Minibinder design against an Imm61 family immunity protein

The target is an Imm61 family immunity protein from an unclassified Demequina.

Target sequence: MRDHVLATLAAWAAQVGYTRIVDDGAVLIADEGGEIRFYGRRQDAGWALSKAERAEDETLLMVASDVTNIERYLIQHLGWGVRRRLGLSQIQLPYELDHVADGYRIDVVSDDWADLVDSATGQTVAGFRHVSVPYEAVSFSWYADVEPETLRTWLTDPRGGGRLQRFVGAQ

Starting binder: MEEIEEKLKKKGFDEAEIEKFIELYEAMARKRGMSPESAYAYFLHIVFVYSKKELVEFYRDNKDEFLEQ

Predicted complex (target, then binder):
Amino acid sequence: MRDHVLATLAAWAAQVGYTRIVDDGAVLIADEGGEIRFYGRRQDAGWALSKAERAEDETLLMVASDVTNIERYLIQHLGWGVRRRLGLSQIQLPYELDHVADGYRIDVVSDDWADLVDSATGQTVAGFRHVSVPYEAVSFSWYADVEPETLRTWLTDPRGGGRLQRFVGAQ
Amino acid sequence: MEEIEEKLKKKGFDEAEIEKFIELYEAMARKRGMSPESAYAYFLHIVFVYSKKELVEFYRDNKDEFLEQ
Repeated sequence: MRDHVLATLAAWAAQVGYTRIVDDGAVLIADEGGEIRFYGRRQDAGWALSKAERAEDETLLMVASDVTNIERYLIQHLGWGVRRRLGLSQIQLPYELDHVADGYRIDVVSDDWADLVDSATGQTVAGFRHVSVPYEAVSFSWYADVEPETLRTWLTDPRGGGRLQRFVGAQ
Repeated sequence: MEEIEEKLKKKGFDEAEIEKFIELYEAMARKRGMSPESAYAYFLHIVFVYSKKELVEFYRDNKDEFLEQ
């Protein structure tokens, strides 16, 4: 997982001041100075993505059996900064429960965790931590099936590429 | 609103910076027609997901549109 994610993310992350970290730890990327760090860790049935700021402990953000979903999340998360750097209007993905993308449903597991489920197969795409509303799971449903290369292309399109086009400057 | 303030303090914002961020949040919620519940949940989520550096950029990107000059 680390080598694949690092190879496909390096140029994208560099645009917003994140560098690839290669060491004995689980750090995938960190900003200049190491203040913000994203970690990828193997877990029983897949991979866990967590984040730490400054001296704080890691906070688990998501788990996914397919490492490509970790890659999708990081691409989208960093995409706001990429669009800002390019002077493009921001993309605001839907986040409320009734706006989950067609073909998916949200299984709220607890007050801080929700699973995004493919409705046709019943398989869990990824699980996400949340604070009050499972916004990340809903938002992820809109790019869960997009190839990472395509997602990067869409996020650099001034009008928002593909399905994201409808969310440029939304609200 | 105390939870948002606590999270901002943990990220290293001082009281004046926190007041500016709250001013922006309230202005955005008003202009976008968000219910108080939706606005609170949305901004709590934003503060959870983004670092201090990203939140500073968020403020700079949005202050001119949502705050009077």

The structures and binding effects described here may be plausible, but they are computed, not measured.

Replacing the binder's lysine 11 with methionine, serine 38 with aspartate and phenylalanine 48 with asparagine is predicted to impair binding relative to the starting design, which serves as the reference. No reliable pose emerges. Met11 cannot reproduce Lys11's salt bridge to target Glu53, and small, polar Asn48 seems a poor substitute for a ring lying against target Thr59, Leu61, Arg129 and Val131.

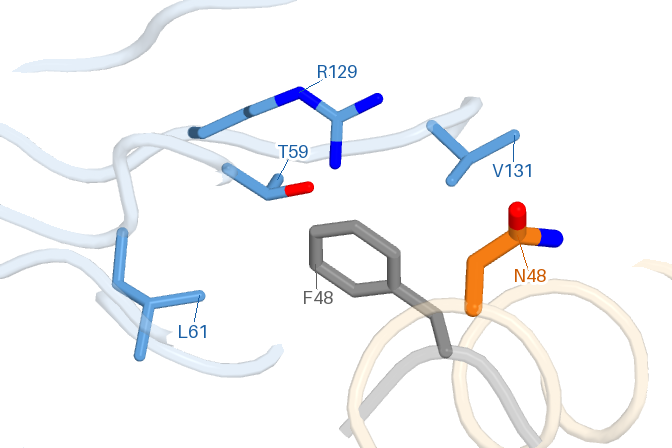
Phenylalanine 48 to asparagine near target Thr59, Leu61, Arg129 and Val131, with the old side chain gray, the new one orange and target residues blue. Dashes in these pictures mark polar contacts in a single prediction; the text counts only contacts that most of the models share.

The mutant with serine 51 to lysine, glutamate 54 to tyrosine and glutamate 57 to aspartate is predicted to be a worse binder than the reference. Its placement is uncertain. Binder Ser51 normally touches target Ile36, and Glu54 pairs with target Lys51, so removing that acid while adding a positive charge nearby may be unfavorable.

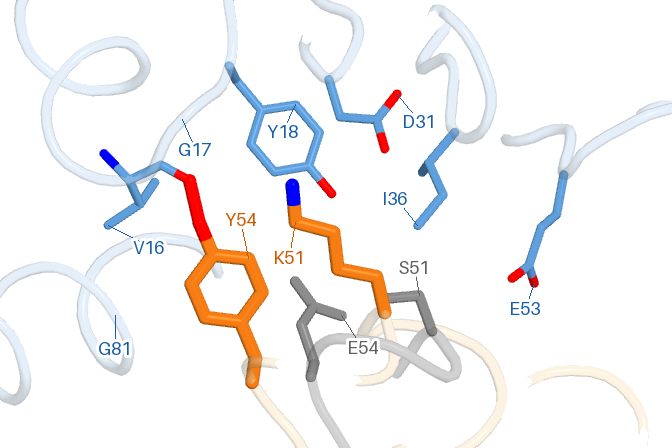
Serine 51 to lysine and glutamate 54 to tyrosine, with target residues including Tyr18, Asp31, Ile36 and Glu53.

With lysine 11 to tyrosine, histidine 45 to tyrosine and glutamate 54 to threonine, the modelled binder is much looser than the reference. It has no dependable pose. The replacements remove the charges that pair with target Glu53 and Lys51, and put a larger ring where His45 meets target Tyr135 and Glu136. Any of these could contribute.

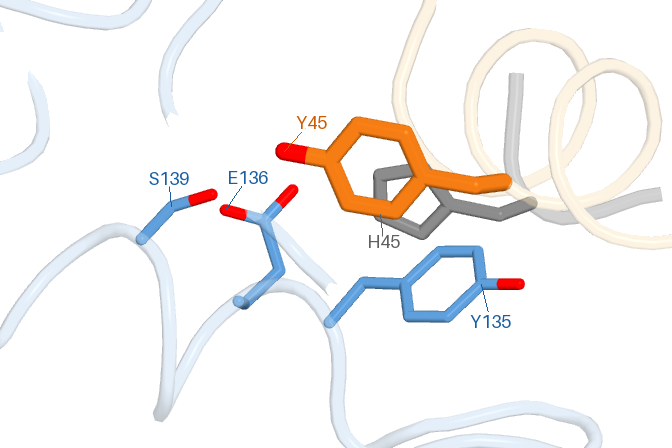
Histidine 45 to tyrosine, overlaid on the reference pose, with target Tyr135, Glu136 and Ser139.

For histidine 45 to phenylalanine with glutamate 57 to glutamine, we'd expect weaker binding than the reference's. Gln57 still rests against target Trp80 and Arg84, and binder Arg32 gains a hydrogen bond to target Gln92. Phe45 keeps target Glu136, but both it and binder Tyr42 lose Tyr135, suggesting that histidine fits this site better.

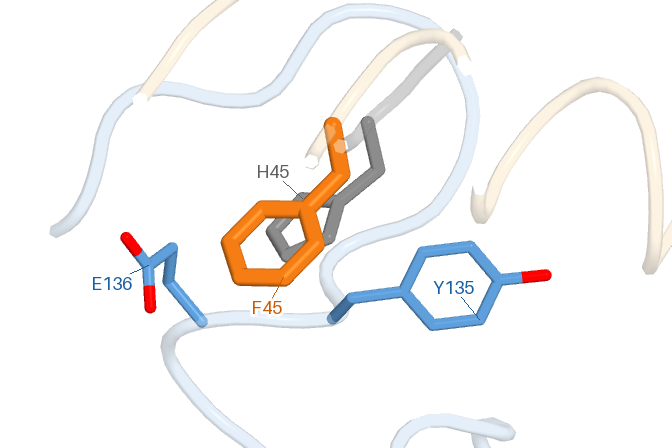
Histidine 45 to phenylalanine beside target Tyr135 and Glu136.

Glutamate 3 to glutamine and serine 51 to aspartate on the binder: predicted binding is down against the reference. Position 3 has little contact before or after. Asp51 stays against target Ile36 and adds a hydrogen bond to target Tyr18, but binder Glu57 leaves target Trp80. The new bond may not repay that lost packing.

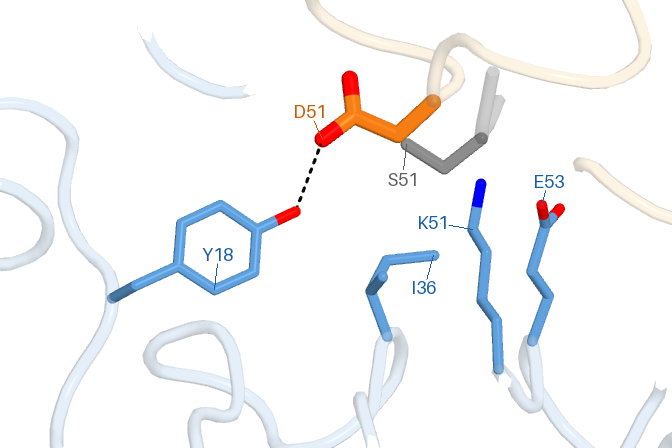
Serine 51 to aspartate among target Tyr18, Ile36, Lys51 and Glu53.

Valine 49 to proline with glutamate 57 to aspartate is expected to make little difference to binding. Pro49 trades a backbone hydrogen bond to target Lys51 for contact with target His77, and Asp57 trades packing on target Trp80 for a salt bridge to Arg84. Binder Tyr50 picks up Trp80, while binder Phe48 loses target Thr59, Arg129 and Val131. Gains and losses appear to cancel, and the reference stays.

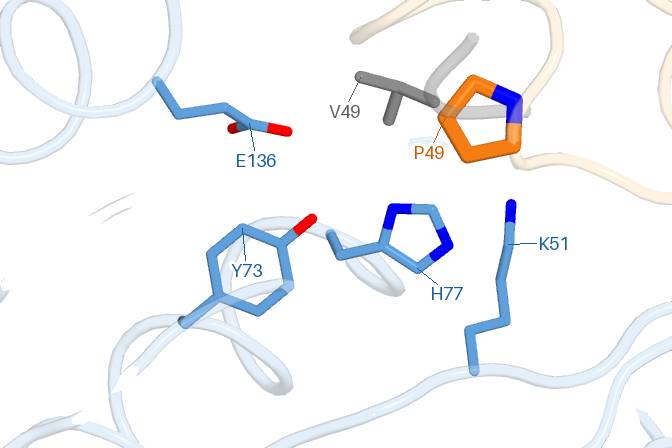
Valine 49 to proline with target Lys51, Tyr73, His77 and Glu136.

The mutant with lysine 10 to glutamate, lysine 11 to glutamine and serine 51 to arginine is computed to be a far worse binder than the reference. No convincing pose is found. Both original lysines make backbone hydrogen bonds with target Arg54. Making this stretch more negative beside target Glu53 may hurt, as may a long arginine by target Ile36.

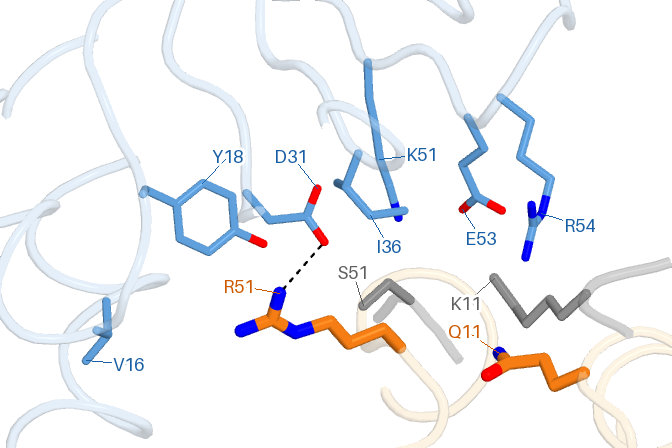
Serine 51 to arginine and lysine 11 to glutamine, with target residues including Ile36, Glu53 and Arg54.

With valine 49 to tyrosine and glutamate 65 to lysine, the modelled binder is much tighter than the reference. Where Val49 offered a backbone hydrogen bond to target Lys51, Tyr49 lies against target Leu61, His77 and Glu136, plausibly filling space that valine cannot reach. Lys65 hydrogen bonds to target Gln171, whereas Glu65 had no stable partner. Binder Ser38 and Ala41 also engage target Tyr95, though binder Tyr42 gives up some contact. Credit cannot be split between the replacements, and this mutant becomes the reference.

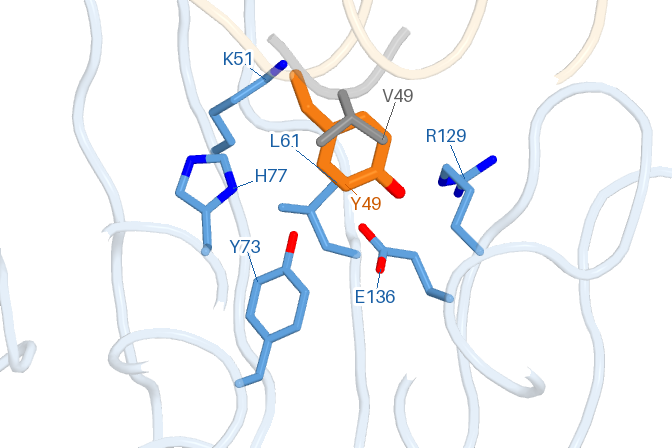
Valine 49 to tyrosine among target Lys51, Leu61, Tyr73, His77, Arg129 and Glu136.

For tyrosine 42 to lysine, tyrosine 50 to isoleucine and glutamate 54 to serine, we'd expect far weaker binding than the reference's. The mutant cannot be placed reliably. In the reference, Tyr42 covers target Gln92 and Tyr95, Tyr50 meets target His77, and Glu54 contacts target Tyr18 and Trp80. Removing both rings and shortening the glutamate probably strips away useful surface.

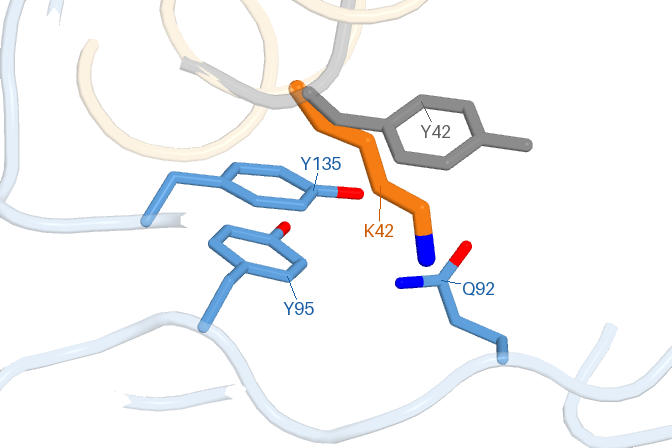
Tyrosine 42 to lysine, overlaid on the reference pose, with target Gln92, Tyr95 and Tyr135.

Alanine 41 to proline and serine 51 to tyrosine on the binder: predicted binding is sharply down against the reference. The pose is unresolved. Ala41 sits against target Tyr95 and Val133, and proline may distort the third helix that carries it. Tyrosine may also be too bulky for Ser51's place beside target Ile36.

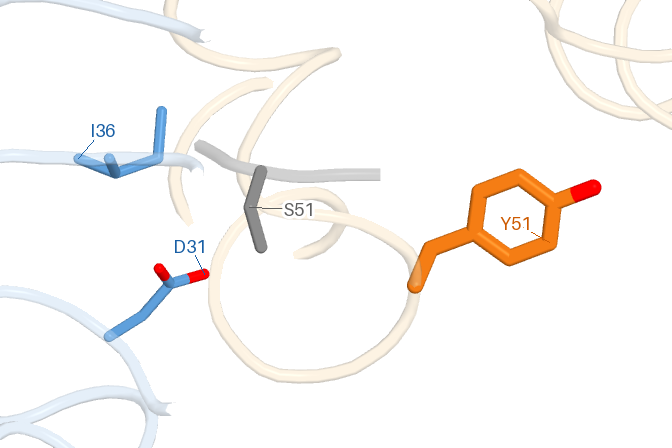
Serine 51 to tyrosine, overlaid on the reference pose, with target Asp31 and Ile36.

Glutamate 3 to lysine with lysine 52 to alanine is predicted to improve binding. Position 3 stays clear of the target. Lys52 only grazed target Glu35, whereas Ala52 makes a backbone hydrogen bond to target Glu53. Binder Tyr49 now hydrogen bonds with target Lys51 and the backbone of Arg129, and binder Tyr50 moves from target His77 to Trp80, although Lys65 loses its bond to target Gln171. The region may simply be settling more snugly. Both replacements enter the reference.

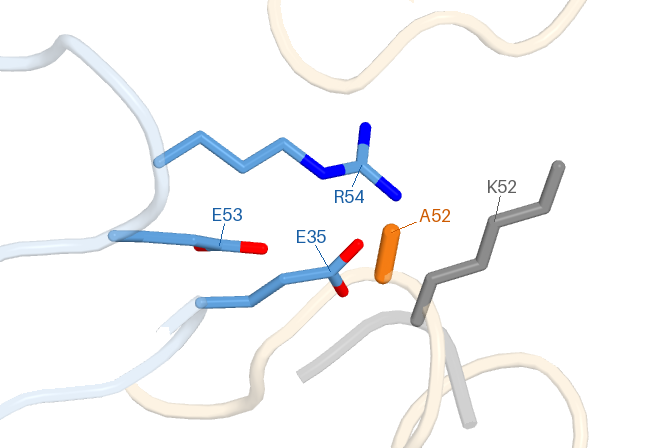
Lysine 52 to alanine near target Glu35, Glu53 and Arg54.

The mutant with alanine 52 to leucine and glutamate 57 to isoleucine is predicted to be about as good a binder as the reference, which stays. Leu52 keeps the backbone bond to target Glu53 and reaches Arg54, so position 52 need not be small. Ile57 gives up the salt bridge to target Arg84 but lies against both Arg84 and Trp80. Added packing may offset the lost charge pair.

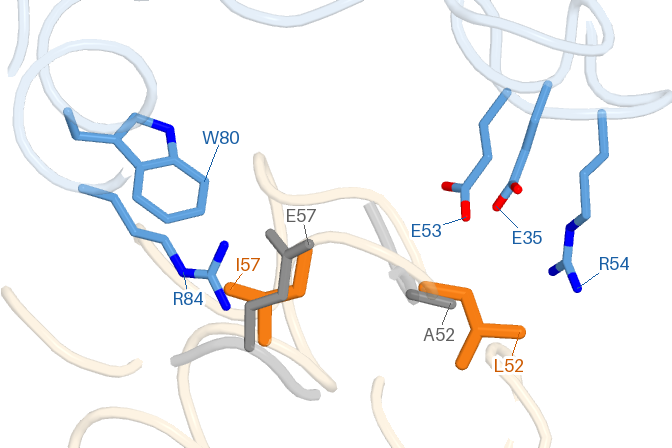
Glutamate 57 to isoleucine and alanine 52 to leucine, with target Glu35, Glu53, Arg54, Trp80 and Arg84.

With tyrosine 25 to alanine, tyrosine 50 to phenylalanine and phenylalanine 66 to tyrosine, the modelled binder is tighter than the reference. Position 25 has no lasting target contact, and position 66 only brushes target Gln171, before and after. Phe50 keeps the ring contact with target Trp80, and binder Phe58 joins it. This hydrophobic cluster could explain the gain, though no replacement is isolated. All three carry forward into the reference.

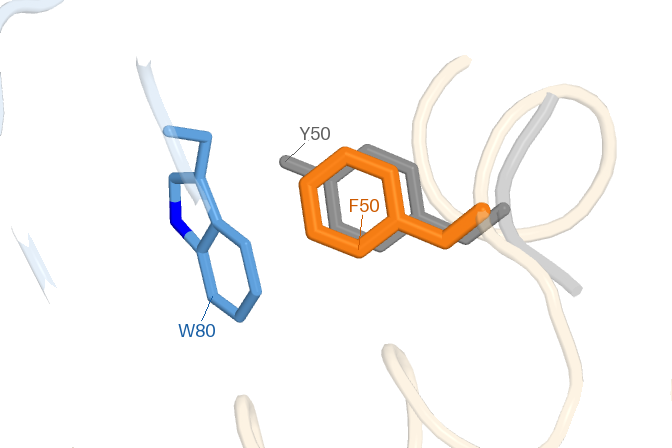
Tyrosine 50 to phenylalanine beside target Trp80.

For histidine 45 to valine, tyrosine 49 to phenylalanine and glutamate 57 to tryptophan, we'd expect much weaker binding than the reference's. Val45 keeps target Tyr135 but loses Glu136. Phe49 still packs but, lacking the hydroxyl, makes no hydrogen bond to the backbone of target Arg129. Trp57 covers target Trp80 and Arg84 without a salt bridge. Since the Ile57 mutant tolerates that loss, positions 45 and 49 are suspects, though tryptophan's bulk may also matter.

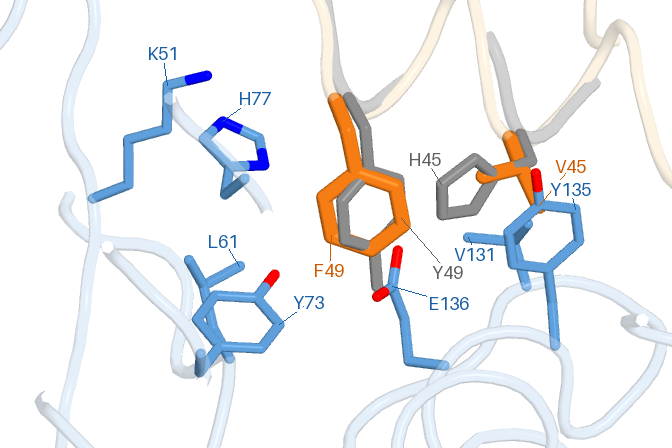
Tyrosine 49 to phenylalanine and histidine 45 to valine, with target residues including Lys51, Leu61, Tyr135 and Glu136.

Lysine 11 to methionine and tyrosine 66 to phenylalanine on the binder: predicted binding is far down against the reference. Met11 loses the salt bridge to target Glu53 and the backbone bond to Arg54, which it now merely skims. The binder shifts, and its Glu54 leaves target Trp80. Position 66 has only a faint contact with target Gln171 to lose, so Lys11 looks like the anchor.

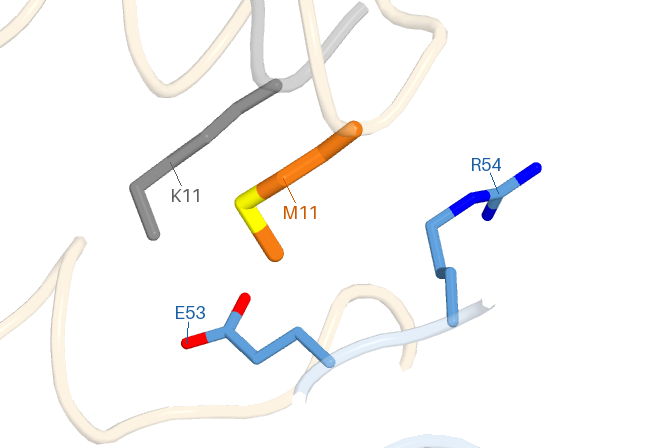
Lysine 11 to methionine near target Glu53 and Arg54.

Arginine 32 to glutamine with lysine 65 to glutamine is expected to leave binding about the same. Gln32 keeps the packing against target Gln171 and adds a hydrogen bond to its backbone, while position 65 has no stable contact either way. Neither positive charge seems necessary, and the reference stays.

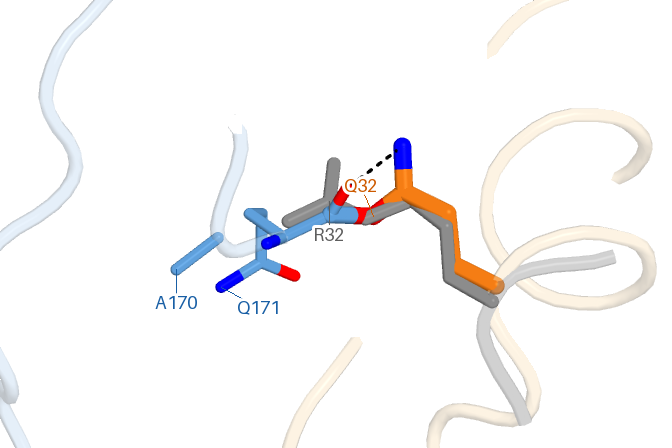
Arginine 32 to glutamine beside target Ala170 and Gln171.

The best design overall carries Lys3, Ala25, Tyr49, Phe50, Ala52, Lys65 and Tyr66. It has a confidently modelled interface and is predicted to bind far better than the starting design.

Final binder: MEKIEEKLKKKGFDEAEIEKFIELAEAMARKRGMSPESAYAYFLHIVFYFSAKELVEFYRDNKDKYLEQ

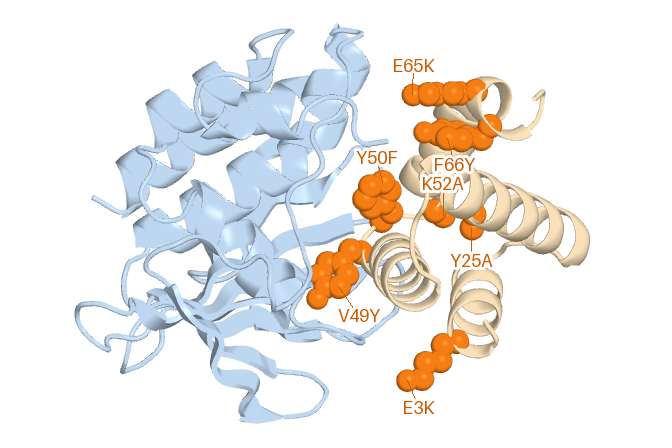
The final complex, with the target pale blue, the binder pale orange and side chains that differ from the start as orange spheres.

Replacements come in groups, so lessons about single positions are inferences. The predictions favor a third helix with small Ala41 against target Tyr95 and Val133, aromatic Tyr42 against Gln92, Tyr95 and Tyr135, His45 against Tyr135 and Glu136, and hydrophobic Leu44 and Phe48 on Val131. At binder position 49 they favor tyrosine, which both packs against target Glu136 and hydrogen bonds to the Arg129 backbone. They also favor a positive Lys11 opposite target Glu53, and binder Phe50, Glu54 and Phe58 around target Trp80. Binder Glu57 and Asp61 pair with target Arg84, although positions 57, 52, 32 and 65 allow some variation.

The models argue against removing the charge at binder position 11, replacing His45 or Glu54, stripping the rings from positions 42, 48 and 50, putting proline at 41, or placing a charged or bulky residue at 51, where serine fits beside target Ile36.